# Mutating a minibinder against a DUF600 family protein

The target is a DUF600 family protein from Gammaproteobacteria, possibly a single domain of it.

Target sequence: MDMTIDDVYAGIGQQIADAISDDWSEAWLFVEFFEDAANFKGEYNSNSERKFFKVGYKAYKSFKKLYEITTEGESNRWNRAKFTLYPTGKFNINFEWDQDLADEIAANS

The starting binder has 83 residues: MTIEELAKELAEIAYKFLKENPGISIKKEKELHEEFKKAFPNIDILLKIAKQIYLNSGSSNPEAELTLEEIVQIIKEILEDEQ

Predicted complex (target, then binder):
């Protein structure tokens, strides 16, 4: 049974919310996505102070599924994403193709 | 050996490696993989583990640095997912 893209987004949002233990107004998860791994940087604002959070392997699985959904049947690949979350549950996601990152990975494979 | 015990053994190797080899480099990812293979030459998923650990340790943000306990948990999840 395939998860919907909305299910995947909700799971990512929940992981972000679970990782933040104090009051917050806006959160971001910056992603560098490779075929078999990902790098994550989590940041959020709390009382006008920028703070950081961590995500784990479940986040990689979520973004891997997201990649499969967003690139299915099309050549719209990405290797960077920014997931923005608000405490209300509203979110936004942006994808990017960074050719320098892709070249670095290819040179070292 | 249980998944918990294996995860702890690999995590100790990775934690020591990251402390001794700061910085981000694809070369160091391969070196971590080689350290894993020295201890467990017959485990097939060691490269995936090394990639996940190394890439998530390489942030310029010091608060993103992985503790030993966090590394254990990451490896446990990878091992459980591959069963």
């Amino acid at each position: 049974m395939d998860m919907t893209i909305d299910d995947v987004y909700a799971g990512i949002g929940q992981q972000i919310a679970d990782a933040i233990s104090d009051d917050w107004s806006e959160a971001w998860l910056f992603v560098e996505f490779f075929e078999d791994a990902a790098n994550f940087k989590g940041e959020y604002n709390s009382n006008s102070e920028r703070k950081f959070f961590k995500v784990g392997y479940k986040a990689y699985k979520s973004f891997k599924k997201l990649y499969e959904i967003t690139t299915e049947g099309e050549s719209n690949r990405w290797n960077r994403a920014k997931f923005t979350l608000y405490p209300t549950g509203k979110f936004n996601i942006n994808f990017e193709w960074d050719q320098d990152l892709a070249d670095e990975i290819a040179a070292n494979s | 050996m249980t998944i918990e015990e294996l995860a702890k053994e690999l995590a100790e190797i990775a934690y020591k490696f990251l402390k001794e080899n700061p910085g981000i480099s694809i070369k160091k990812e391969k070196e971590l993989h080689e350290e894993f293979k020295k201890a467990f030459p017959n485990i097939d998923i060691l490269l995936k583990i090394a990639k996940q650990i190394y890439l998530n340790s390489g942030s310029s943000n010091p608060e993103a640095e992985l503790t030993l306990e966090e590394i254990v948990q990451i490896i446990k999840e990878i091992l459980e997912d591959e069963q």

The target's site runs from F34 to F40 and from F52 to K61, with a further patch around N108. It mixes aromatic side chains, such as Y57 and Y60, with charged ones, such as D36, K54 and K61. All structures and binding changes described here are computed predictions rather than experimental observations. Each mutant is made from, and compared with, the incumbent, the best design so far.

## N to L at position 56

What does leucine do at this position in the binder's third helix?

It is predicted to improve binding, and the mutant becomes the incumbent. Asparagine only grazes target A38 and F40, whereas leucine rests against F40 and G56. A nonpolar side chain probably suits this aromatic ring and exposed glycine better.

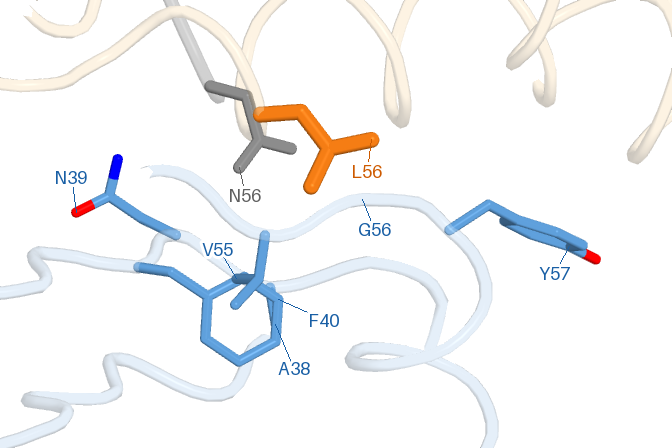
N to L at position 56 near target F40 and G56, with the old side chain gray, the new one orange and target residues blue. Dashes in these pictures mark polar contacts in a single prediction; a bond that most other predictions lack is treated as absent in the text.

## L to Q at position 56

How does glutamine compare in the same place?

Predicted binding is weaker, so leucine stays. Glutamine hydrogen-bonds to the backbone of target V55 but gives up the packing on F40 and G56, and binder L55 loses its backbone hydrogen bond to target N39. The new bond apparently cannot repay those losses.

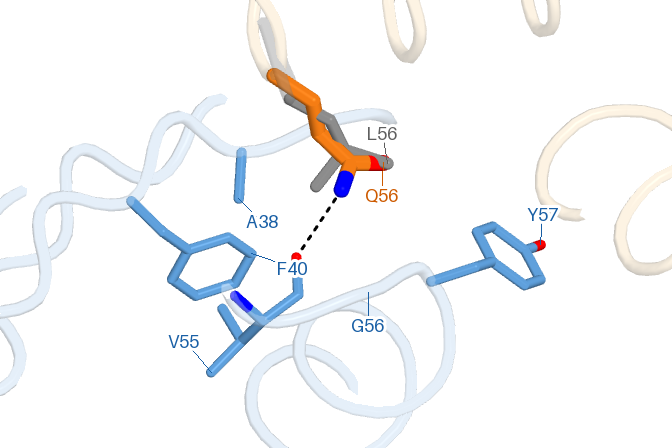
L to Q at position 56, with target F40, V55 and G56.

## S to I at position 59

What happens when this loop serine becomes isoleucine?

The mutation is predicted to be tolerated, with no clear gain, and is not kept. Serine skims target N39 and F40, and isoleucine only skims N39, so its added bulk seems to find little to cover.

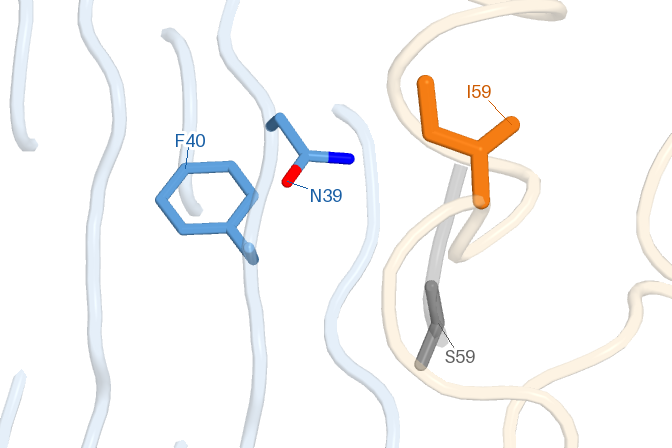
S to I at position 59, beside target N39 and F40.

## L to M at position 55

How does methionine fare in the third helix?

The mutant outperforms in silico and takes over as incumbent. Both residues lie against target F34, A37, A38 and N39, with a backbone hydrogen bond to N39. Binder L56 gains contact with target Y57 while some contacts elsewhere disappear. Flexible methionine may fit more comfortably, but the contacts do not settle the reason.

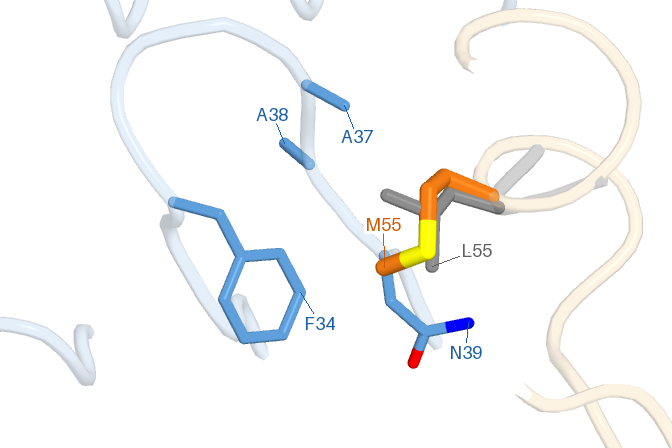
L to M at position 55, with target F34, A37, A38 and N39.

## K to R at position 51

Does it matter which basic residue sits here in the third helix?

Predicted binding is about the same, and lysine remains. Arginine adds packing against target D36 and A37, while binder K48 loses its hydrogen bond to target Y57. Both side chains form a salt bridge with D36, which may be what counts.

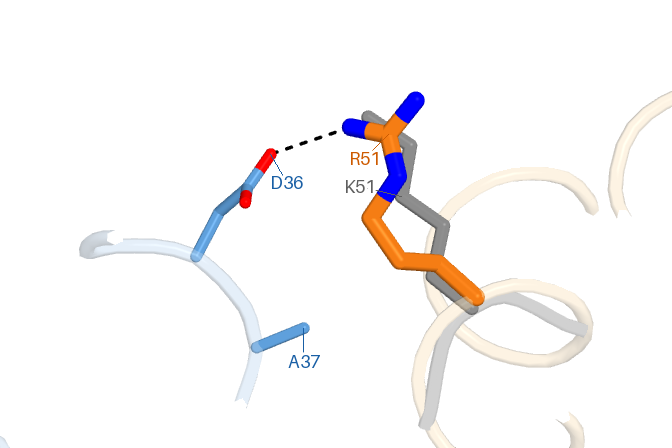
K to R at position 51, beside target D36 and A37.

## K to L at position 27

What follows from putting leucine in the second helix?

The effect is predicted to be neutral, so the incumbent stands. Lysine has no lasting target contact and leucine merely brushes target N108, suggesting a peripheral position.

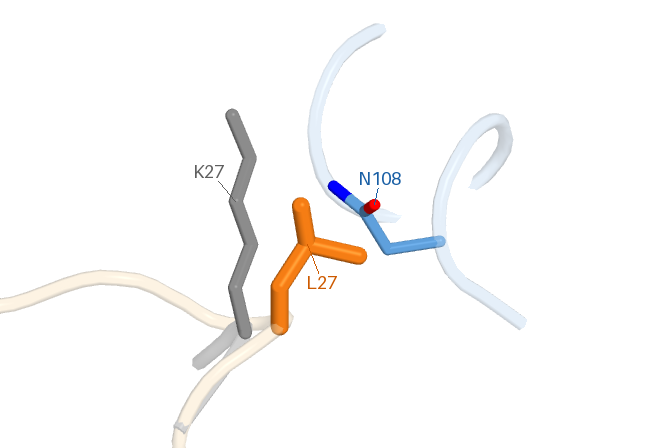
K to L at position 27, near target N108.

## Q to S at position 52

What does a shorter polar side chain do in the third helix?

Serine is predicted to be severely damaging and is discarded. Glutamine hydrogen-bonds to the backbone of target D36 and leans on Y57 and Y60. Serine is probably too short to do both, but the mutant cannot be placed reliably on the target, so its contacts are unknown.

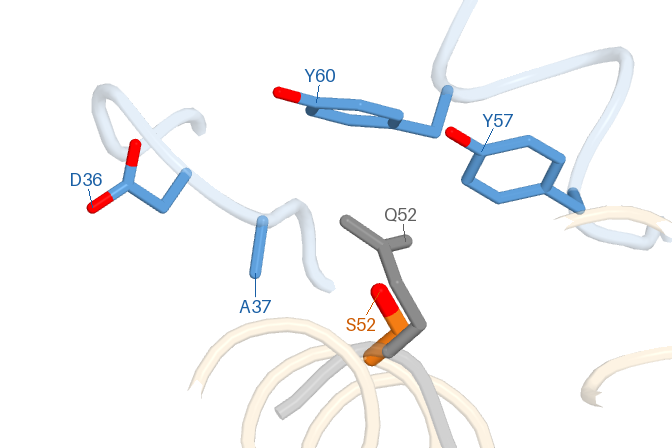
Q to S at position 52, with target D36, Y57 and Y60.

## T to H at position 67 and I to F at position 78

How do a loop histidine and a fourth-helix phenylalanine fare together?

The pair underperforms in silico and is dropped. Position 67 still only grazes target K54, and position 78 still meets target Y57. Binder K48 loses its hydrogen bond to Y57, but that also happens in neutral mutants. The contacts leave the decline unexplained, and neither mutation can be singled out.

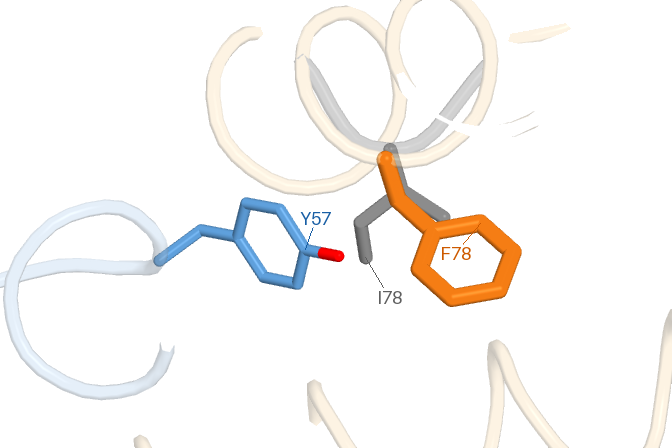
I to F at position 78, beside target Y57.

## Q to F at position 52

What if this glutamine becomes aromatic?

Predicted binding is far weaker, and glutamine stays. Phenylalanine contacts target A37, Y57 and Y60, but its ring cannot supply the hydrogen bond to D36. Binder M55 also loses its backbone bond to target N39. Taken with serine, this suggests that the position needs both reach and a hydrogen-bond donor.

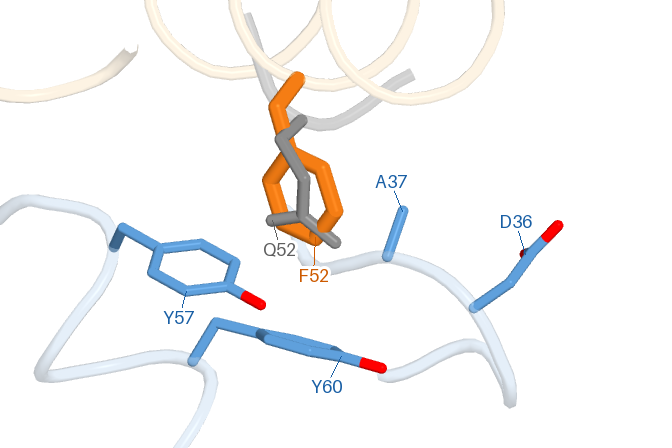
Q to F at position 52, with target D36, A37, Y57 and Y60.

## E to Q at position 65 and L to F at position 66

What comes of changing these loop neighbours together?

The pair is predicted to be advantageous, and both mutations are carried forward. Position 65 retains its backbone hydrogen bond to target K54, and phenylalanine settles against that lysine, which leucine hardly reaches. An aromatic ring can cover lysine's hydrocarbon stem, though the benefit could come from either mutation.

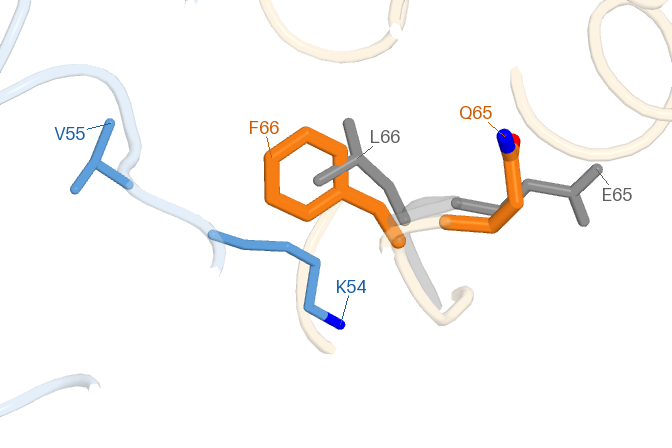
E to Q at position 65 and L to F at position 66, with target K54 and V55.

## I to L at position 26 and E to P at position 77

What about leucine in the second helix with proline in the fourth?

Together they are predicted to impair binding greatly, and neither is kept. Position 26 trades target E104 for I105 while holding N108. Position 77 shifts from target K58 to Y57, and binder D81 loses its packing on Y57. Proline may distort the helix, and it removes a negative charge near K58, but its effect is not isolated.

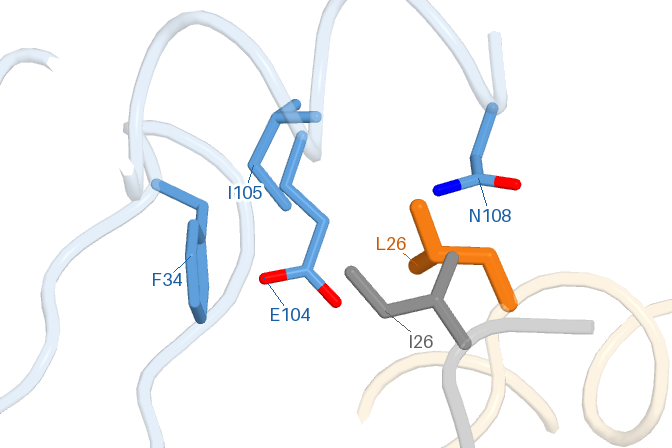
I to L at position 26, with target E104, I105 and N108.

## G to E at position 23

Does replacing this loop glycine with glutamate make a difference?

The mutant roughly matches the incumbent in silico and is set aside. Neither residue makes a stable contact with the target.

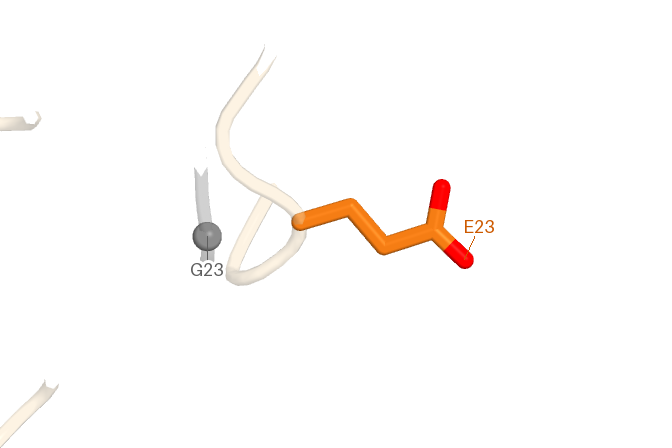
G to E at position 23, with the old binder overlaid on the new pose and no target residue near enough to draw.

## E to K at position 20

What does reversing a charge in the first helix do?

Predicted binding is essentially unchanged, so glutamate remains. Neither side chain engages the target consistently, which probably makes the charge unimportant here.

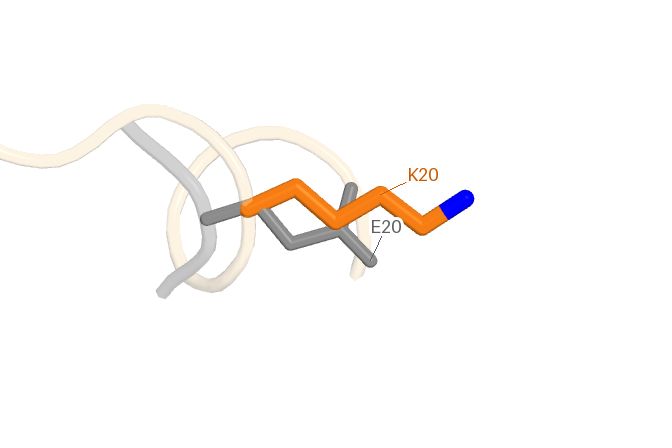
E to K at position 20, with no target residue close enough to show.

## L to I at position 56

How does leucine's isomer perform here?

Isoleucine is predicted to improve binding and joins the incumbent. It retains contact with target G56 and Y57, gives up packing on F40, and gains a backbone-to-backbone hydrogen bond with A38. Binder I74 and E77 now meet target G56 and Y57 respectively, and binder K30 bonds to the backbone of target N108, although binder Q52 leaves Y57. Branching nearer the backbone may seat the helix better while keeping the position nonpolar.

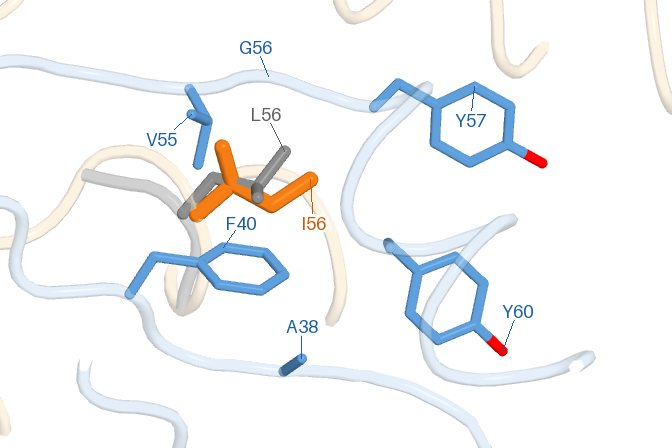
L to I at position 56, with target A38, F40, G56 and Y57.

## I to H at position 74

What is the effect of histidine here in the fourth helix?

The mutant underperforms by a wide margin in silico, so isoleucine stays. Both residues sit against target G56, so contacts alone do not explain the drop. A polar ring may be costly to bury against a glycine.

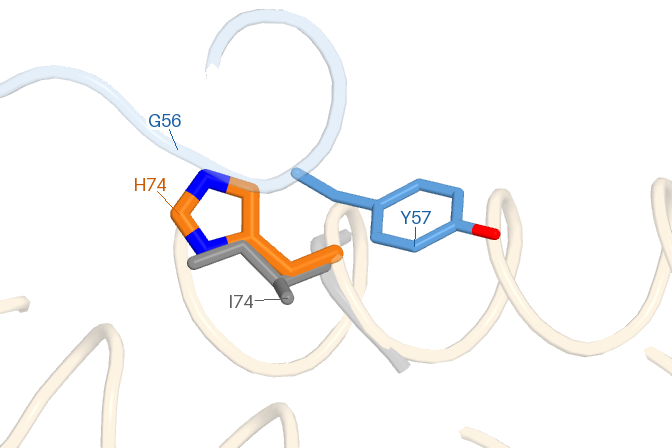
I to H at position 74, beside target G56 and Y57.

## D to W at position 81

How does tryptophan fare near the end of the fourth helix?

It is predicted to be highly damaging and is not retained. Aspartate hydrogen-bonds to target Y57 and forms a salt bridge with K61. Tryptophan touches both but makes neither bond, suggesting that bulk cannot replace these polar interactions.

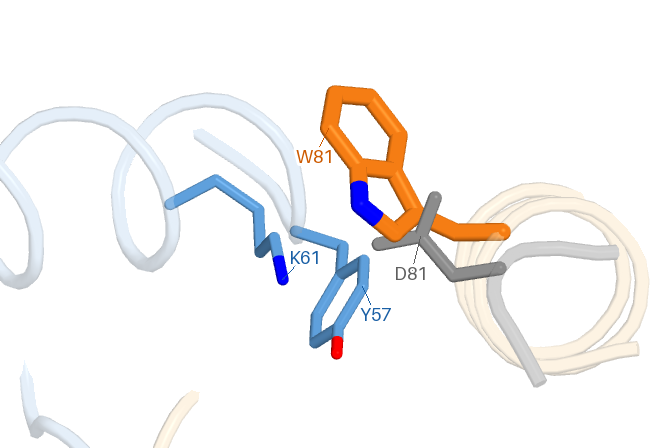
D to W at position 81, with target Y57 and K61.

## Q to F at position 52 and N to F at position 61

What happens with phenylalanine in both the third helix and the following loop?

Predicted binding is much weaker, and the incumbent holds. Position 52 again exchanges its hydrogen bond to target D36 for extra packing. Position 61 moves from grazing target F52 to resting on target K41. The mutation at 52 is very unfavorable alone in an earlier incumbent, so it may well account for the loss.

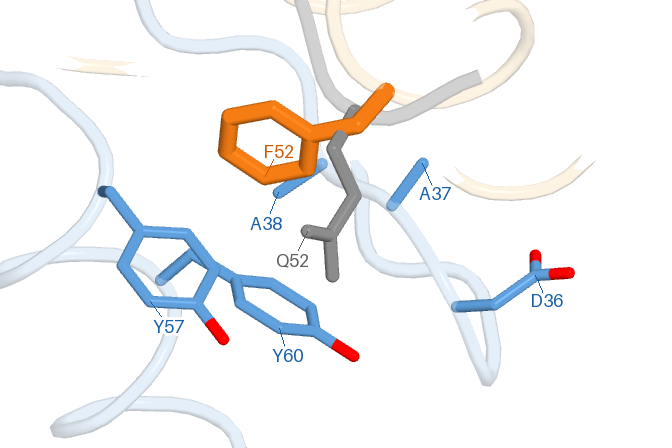
Q to F at position 52, with target D36, A37, Y57 and Y60.

## The final design

The best design combines L to M at position 55, N to I at position 56, E to Q at position 65 and L to F at position 66. Its predicted binding is far stronger than the starting binder's, and its interface is modelled with confidence.

Final sequence: MTIEELAKELAEIAYKFLKENPGISIKKEKELHEEFKKAFPNIDILLKIAKQIYMISGSSNPEAQFTLEEIVQIIKEILEDEQ

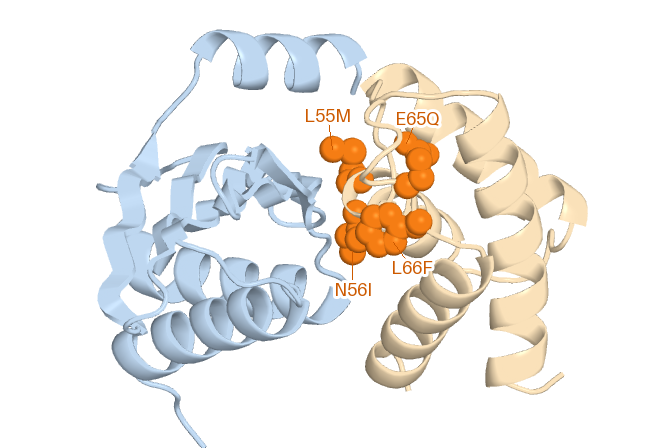
The whole final complex, with the target pale blue, the binder pale orange and side chains that differ from the start as orange spheres.

## What does this target want from a binder?

In the binder's third helix, the predictions favor methionine at 55 against target F34 and A37, and isoleucine at 56 against target G56 and Y57. They favor glutamine at 52, which reaches the backbone of target D36, and accept lysine or arginine at 51 to pair with that aspartate's charge.

In the fourth helix, they favor nonpolar isoleucine at 74 over target G56, and aspartate at 81 to bond with target Y57 and K61. In the loop, glutamine at 65 and phenylalanine at 66 are favored as a pair beside target K54.

The predictions argue against serine or phenylalanine at 52, polar amides at 56, histidine at 74 and tryptophan at 81. They also disfavor leucine at 26 combined with proline at 77, and histidine at 67 combined with phenylalanine at 78. The mutations at 20, 23, 27 and 59, on or beyond the interface's edge, make little predicted difference.